# Nanobody substitutions against an mRNA interferase

A tryptophan in a loop of the target, an mRNA interferase, sits among a cluster of hydrophobic nanobody side chains. Nothing here was measured: every structure and every change in binding is a computed prediction.

Target sequence: MTDDAPSLQRGAIVWVDLDPTAGREQRGTRPALVVSSTDYLSSVRDLAIVVPLTSVDRRWPHHVLVEGERTGLARSSFAMTEQPRTISTTRIARRTGTAGTDTMRHVDQWLRDFLGRGRERL

Starting nanobody: DVQLVESGGGLVQPGGSLRLSCAASGFISSIVFMGWFRQAPGKEREFIGGIVRSSGRTYYAVSVKGRFTISRDNSKNTLYLQMNSLRPEDTAVYYCAALARGALNPLSFTGYWGQGTLVTVSS

Co-folded model of the target and the binder:
Amino acid sequence: MTDDAPSLQRGAIVWVDLDPTAGREQRGTRPALVVSSTDYLSSVRDLAIVVPLTSVDRRWPHHVLVEGERTGLARSSFAMTEQPRTISTTRIARRTGTAGTDTMRHVDQWLRDFLGRGRERL
Amino acid sequence: DVQLVESGGGLVQPGGSLRLSCAASGFISSIVFMGWFRQAPGKEREFIGGIVRSSGRTYYAVSVKGRFTISRDNSKNTLYLQMNSLRPEDTAVYYCAALARGALNPLSFTGYWGQGTLVTVSS
Repeated sequence: MTDDAPSLQRGAIVWVDLDPTAGREQRGTRPALVVSSTDYLSSVRDLAIVVPLTSVDRRWPHHVLVEGERTGLARSSFAMTEQPRTISTTRIARRTGTAGTDTMRHVDQWLRDFLGRGRERL
Repeated sequence: DVQLVESGGGLVQPGGSLRLSCAASGFISSIVFMGWFRQAPGKEREFIGGIVRSSGRTYYAVSVKGRFTISRDNSKNTLYLQMNSLRPEDTAVYYCAALARGALNPLSFTGYWGQGTLVTVSS
């Protein structure tokens, strides 16, 4: 096992290997932000829900700038909250850091808006 | 496949008000978010405010919060930006933008932009 000492947690910044045997053309590792809860990660240990990161600022408010004390990112990166994906944790090549609390709060709000119902009844 | 047409720009005095409109047409059922951006001369394009279609939740840039208000008229597929207490720093080309879900891949999204409408705030 080559993962970091702490288990995978919500807010982790990871690099995901694309697996050629998955039947799709892949081009190496890409950074992503873990958005599934720690409870989910504990219960479903072979899966994680992530949003991909990009270094390209397209100026959309739902592309959330990833900040924090120890992100491990070499360049400014943006979480593309409109593109959540489920991945196998076996595709995680490495963990580089963690997003800060304010970043996760903004990401959560966009995920709620894209995936959930608003505060309307029913 | 979505078309956006802005209107309502013009010259206004500091402290004045202006209302921008953005009419959407085409495959409007694919739109998940609509909003306003602006670009002042020599500056980067800046998000101003927007609305999530499904929930109606609005977002505003800090620079305009309390002065600008987003509203919509779903019967006309039109987004409005009410701009109050205008300042010279609000001078810019204002763009309507929409984020739309792809027809073939519902997990892909495309941004659509209007042509822009000029707002000039000058005494």

Numbering is sequential along each chain, rather than by an antibody scheme. At the start, binder Phe33, Phe37, Ala97, Leu99 and Trp113 surround that tryptophan, target Trp60. The binder's CDR2 loop meets a target helix carrying Gln109, Trp110 and Asp113.

Every substitution is made in the binder, on the current lead, meaning the best design so far. Positions 32 and 33 lie in CDR1, 52 to 59 in CDR2, and 99 to 111 in CDR3.

## Trial 1: Ser54→Arg, Tyr59→Val, Gly111→Tyr

Ser54 grazes target Asp113 and Glu120, Tyr59 rests on target Trp110 and hydrogen-bonds to Asp113, and Gly111 skims target Trp60. What does replacing all three do?

Prediction: Predicted affinity rises, and this becomes the current lead. Arg54 lies against target Arg121 despite their like charges, and Val59 meets target Pro61 and Trp110. Tyr111 contacts target Trp60 and His62 and hydrogen-bonds to His62, His63 and Glu82. Filling that space plausibly helps, though no substitution is isolated.

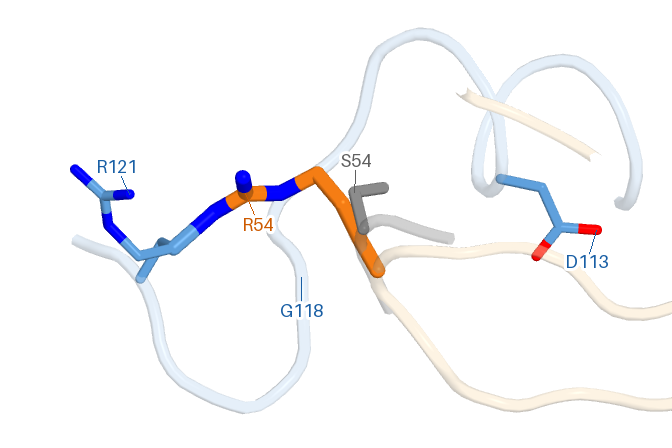
Ser54→Arg near target Asp113, Gly118 and Arg121, with the old side chain gray, the new one orange and target residues blue. Only one of the repeated predictions is pictured each time, with dashes for its possible hydrogen bonds; the text counts only contacts that most of the models share.

## Trial 2: Val32→Gly, Arg57→Gln

Val32 touches target Phe114, while Arg57 lies along target Gln109 and forms a salt bridge with Asp113. How do glycine and glutamine fare?

Prediction: The design is expected to be a much weaker binder. No reliable pose emerges, so lost hydrophobic contact and charge pairing are only possible causes.

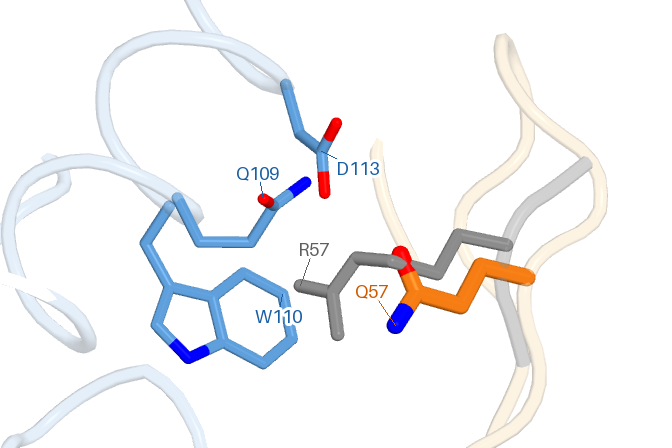
Arg57→Gln beside target Gln109, Trp110 and Asp113.

## Trial 3: Val32→Thr, Phe33→Trp

Val32 meets target Phe114, and Phe33 nestles against target Trp60, Pro61 and Trp110. What follows from a hydroxyl and a larger ring?

Prediction: The pair is expected to hurt. Trp33 keeps the same partners, but Thr32 only brushes target Phe114, and binder Tyr111 loses its packing against target His62. Polarity or bulk may disturb this aromatic patch.

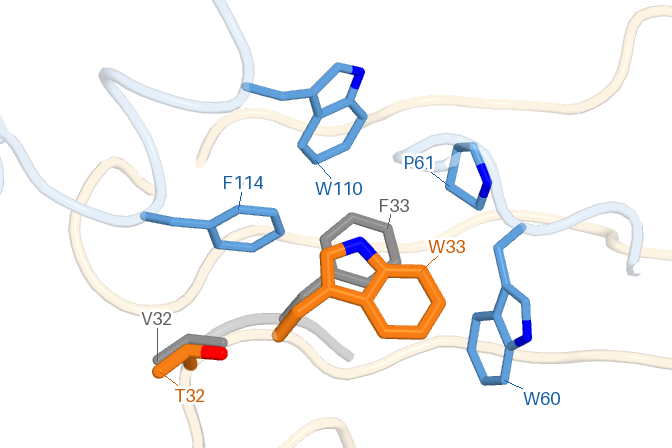
Phe33→Trp and Val32→Thr with target Trp60, Pro61, Trp110 and Phe114.

## Trial 4: Arg57→Thr, Phe109→Lys

Arg57 pairs with target Asp113, and Phe109 leans on target Glu82. What if CDR2 gives up a positive charge and CDR3 acquires one?

Prediction: Predicted affinity falls sharply. The pose shifts, Thr57 touches target Asp113 without a salt bridge, and Lys109 meets target Gln83 instead of pairing with Glu82. The new charge apparently cannot make up for the old.

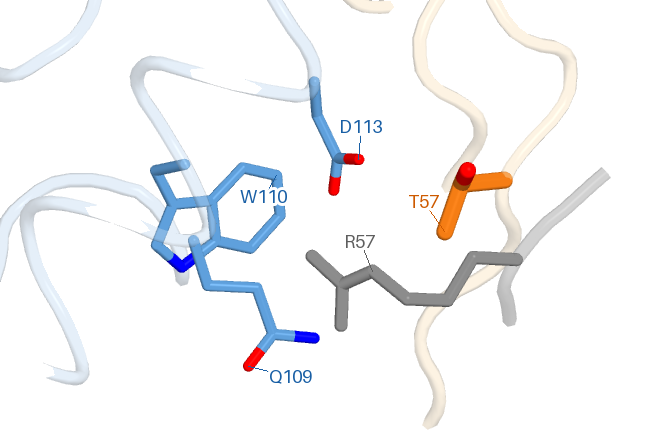
Arg57→Thr beside target Gln109, Trp110 and Asp113.

## Trial 5: Phe33→Tyr, Arg54→Trp, Phe109→Lys

Phe33 contacts target Trp60, Pro61 and Trp110, Arg54 target Arg121, and Phe109 target Glu82. How does this combination compare?

Prediction: It is predicted to bind far more weakly. Tyr33 retains its neighbours, but Trp54 and Lys109 make only glancing contacts, and binder Val32 leaves target Phe114. Looser packing in several places may be responsible.

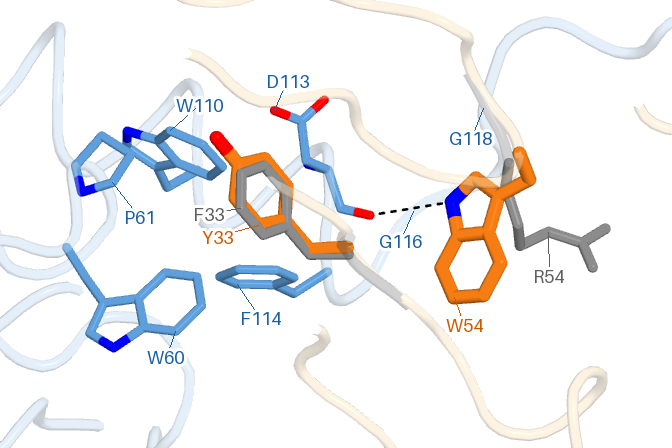
Phe33→Tyr and Arg54→Trp with target Trp60, Pro61, Trp110, Asp113 and nearby residues.

## Trial 6: Val52→Ala, Phe109→His

Val52 sits against target Trp110 and Asp113, and Phe109 against target Glu82. What do a shorter side chain and a polar ring bring?

Prediction: Predicted affinity is about unchanged, and the current lead stays. Ala52 loses target Trp110, while His109 keeps target Glu82 and hydrogen-bonds to its backbone. Binder Arg54 and Ser55 also gain hydrogen bonds, perhaps offsetting the lost packing.

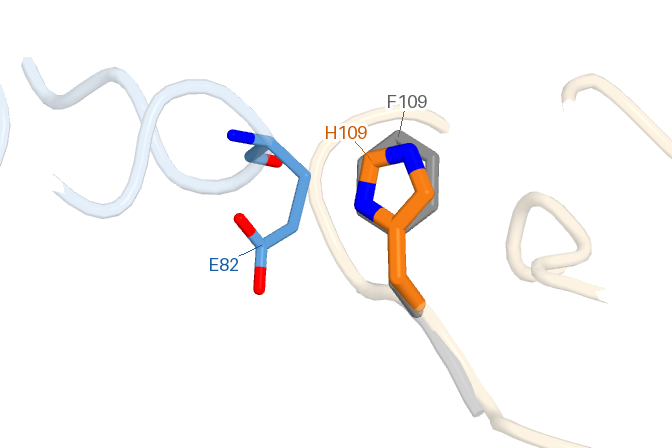
Phe109→His next to target Glu82.

## Trial 7: Arg54→Lys, Arg57→Tyr

Arg54 adjoins target Arg121, and Arg57 bridges to target Asp113. What happens with lysine and tyrosine?

Prediction: These substitutions are expected to hurt badly. Lys54 finds no lasting partner, and Tyr57 merely grazes target Gln109. The missing salt bridge is a likely contributor.

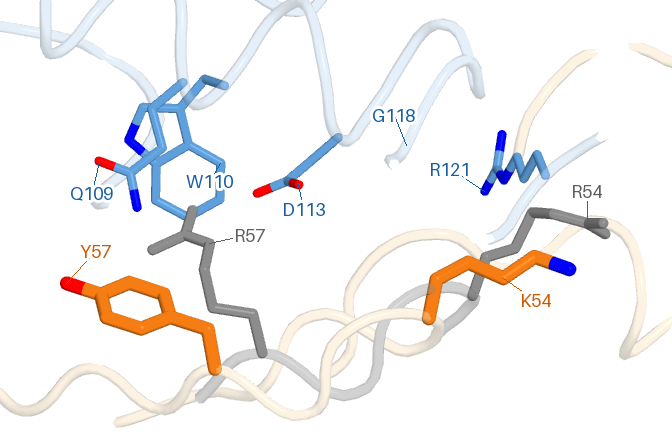
Arg57→Tyr and Arg54→Lys with target Gln109, Trp110, Asp113, Gly118 and Arg121.

## Trial 8: Phe33→Ile, Val52→Glu, Val59→Ile

Phe33, Val52 and Val59 all touch target Trp110, and Val52 also meets target Asp113. How does reshaping this cluster play out?

Prediction: A far weaker binder is expected, and its placement is too uncertain to assign contacts. Glu52 might repel target Asp113, and Ile33 lacks a ring to lay against the target's tryptophans.

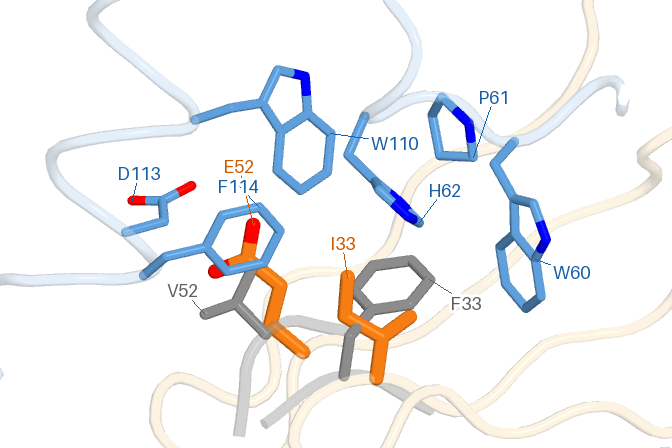
Phe33→Ile and Val52→Glu with target Trp60, Pro61, His62, Trp110, Asp113 and Phe114.

## Trial 9: Phe33→Tyr, Ser55→Gly

Phe33 lies among target Trp60, Pro61 and Trp110, while Ser55 just reaches target Asp113. What comes of adding one hydroxyl and removing another?

Prediction: Predicted affinity falls. Tyr33 keeps only target Trp110, Gly55 has no stable contact, and binder Phe37 loses target Arg59. Tyrosine may suit this nonpolar patch less well, though it kept its contacts in trial 5, and glycine may loosen CDR2.

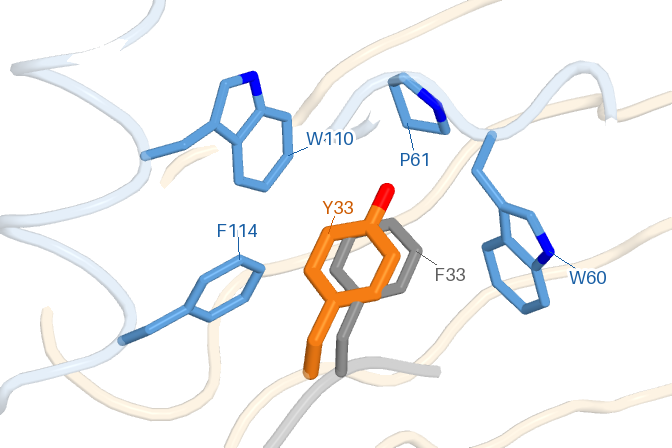
Phe33→Tyr with target Trp60, Pro61, Trp110 and Phe114.

## Trial 10: Ser55→Thr, Arg57→Tyr, Leu99→Met

Ser55 brushes target Asp113, Arg57 pairs with it, and Leu99 contacts target His62, Glu82 and Phe114. Which way does binding move?

Prediction: The variant is predicted to bind much more weakly. Met99 keeps leucine's partners, Thr55 meets target Gly118, and Tyr57 hydrogen-bonds to target Arg119. Losing the salt bridge probably matters, as may the broken hydrogen bond from binder Tyr111 to target His62.

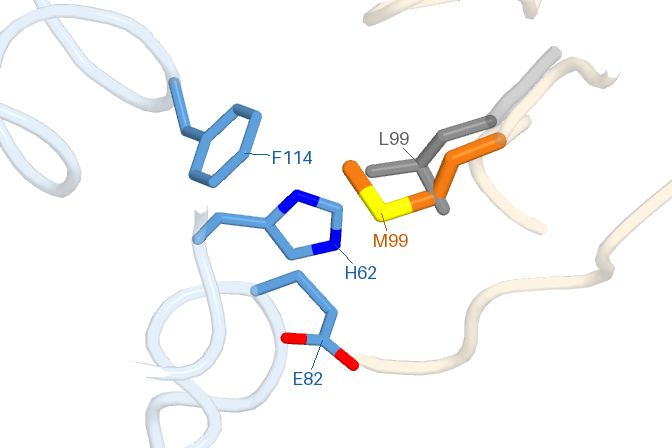
Leu99→Met among target His62, Glu82 and Phe114.

## Trial 11: Arg54→Ser, Leu99→Pro, Tyr111→Gly

Arg54 touches target Arg121, while Leu99 and Tyr111 both engage target His62 and Glu82. What do two reversions and a proline produce?

Prediction: Predicted affinity falls steeply, with no dependable pose. Glycine removes tyrosine's ring and hydroxyl, and proline may distort CDR3, but the effects cannot be separated.

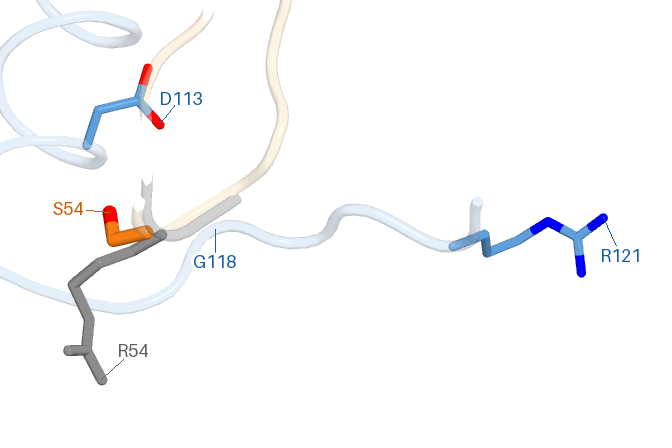
Arg54→Ser near target Asp113, Gly118 and Arg121.

## Trial 12: Val52→Thr, Tyr111→Phe

Val52 contacts target Trp110 and Asp113, and Tyr111 hydrogen-bonds to target His62, His63 and Glu82. What if one gains a hydroxyl and the other sheds one?

Prediction: The exchange is expected to hurt. Thr52 loses target Trp110, and Phe111 rests on target Trp60 and His62 without hydrogen bonds. Binder Glu44 also loses its salt bridge to target Arg59. Any of these could contribute.

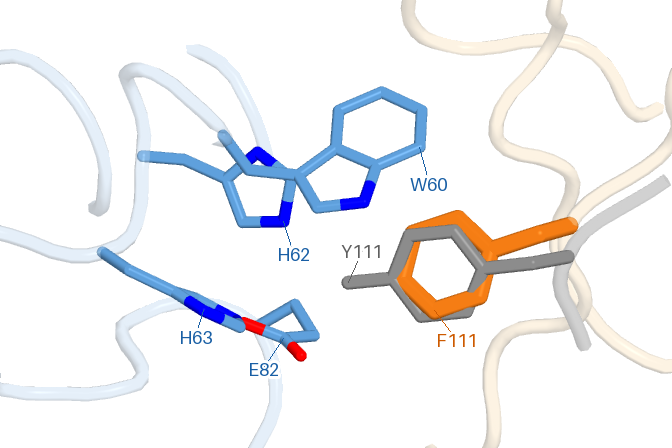
Tyr111→Phe with target Trp60, His62, His63 and Glu82.

## Trial 13: Val32→Leu, Ser55→Asn, Arg57→Pro

Val32 meets target Phe114, Ser55 skims target Asp113, and Arg57 pairs with that aspartate. How do the replacements perform?

Prediction: The design is predicted to bind more weakly. In a shifted pose, Leu32 scarcely reaches target Phe114, Asn55 has no steady partner, and Pro57 only grazes target Asp113. A new hydrogen bond from binder Arg53 to that aspartate's backbone seems insufficient to replace the salt bridge.

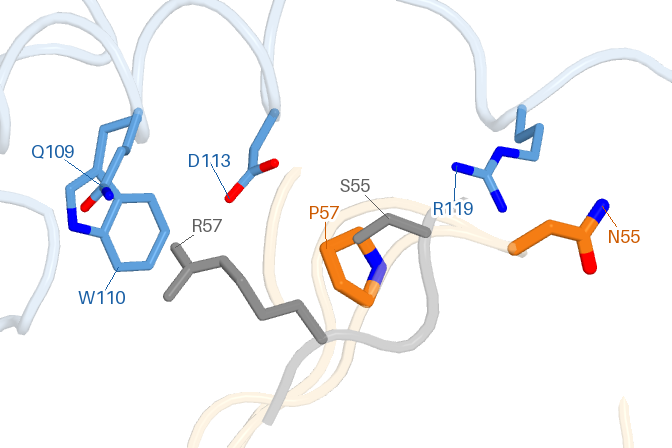
Arg57→Pro and Ser55→Asn with target Gln109, Trp110, Asp113 and Arg119.

## Trial 14: Val32→Ile, Tyr111→Phe

Val32 touches target Phe114, and Tyr111 engages target Trp60, His62, His63 and Glu82. What do these related side chains change?

Prediction: Predicted affinity holds roughly level, and the current lead remains. Ile32 keeps target Phe114, while Phe111 retains only target Trp60. Either tyrosine's hydrogen bonds are dispensable, or isoleucine and a new bond from binder Arg54 to the backbone of target Gly116 compensate.

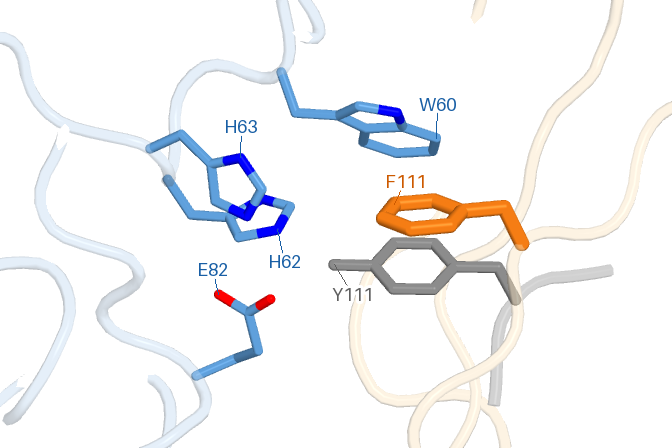
Tyr111→Phe beside target Trp60, His62, His63 and Glu82.

## Trial 15: Val32→Leu, Ser55→Thr

Val32 rests on target Phe114, and Ser55 lightly touches target Asp113. What does an extra carbon on each do?

Prediction: This design is predicted to bind more tightly and becomes the current lead. Leu32 contacts target Phe114, and Thr55 hydrogen-bonds to target Asp113. Binder Arg54 leaves target Arg121 and hydrogen-bonds to the backbone of target Arg112 and Asp113. Each substitution appeared earlier in a design predicted to be weaker that lacked Arg57, so any benefit may have been masked or may depend on that salt bridge.

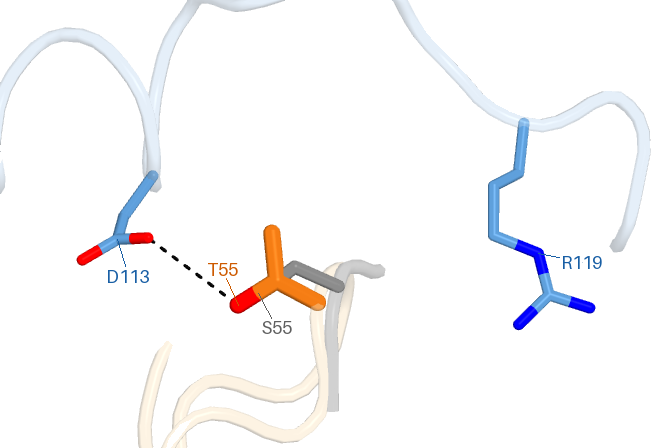
Ser55→Thr near target Asp113 and Arg119.

## The final design

The best design combines Ser54→Arg, Tyr59→Val and Gly111→Tyr with Val32→Leu and Ser55→Thr. It is expected to be a much stronger binder than the start, though confidence in its modelled interface is moderate.

Final sequence: DVQLVESGGGLVQPGGSLRLSCAASGFISSILFMGWFRQAPGKEREFIGGIVRRTGRTVYAVSVKGRFTISRDNSKNTLYLQMNSLRPEDTAVYYCAALARGALNPLSFTYYWGQGTLVTVSS

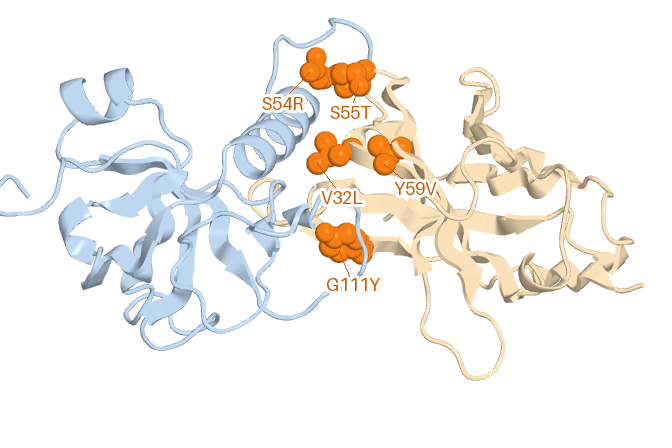
The final complex, with the target pale blue, the binder pale orange and the substituted side chains as orange spheres.

## What this target wants

The predictions favor hydrophobic cover over target Trp60, Pro61, Trp110 and Phe114. Binder Phe33 lies at its centre, supported by aliphatic Leu32, Val52, Val59, Ala97 and Leu99 and framework Phe37, Phe47 and Trp113. They also favor rings at binder positions 109 and 111, facing target Glu82 and Trp60 respectively, with tyrosine at 111 adding hydrogen bonds.

At target Asp113, they favor a salt bridge from binder Arg57 and a hydrogen bond from Thr55, with Arg54 reaching the nearby target backbone. Binder Glu44 supplies the opposite charge to target Arg59.

They disfavor replacing binder Arg57 or Phe33, and introducing lysine at 109, proline at 99, glycine or threonine at 32, or polar residues at 52. These substitutions always came with others, so each caution remains an inference.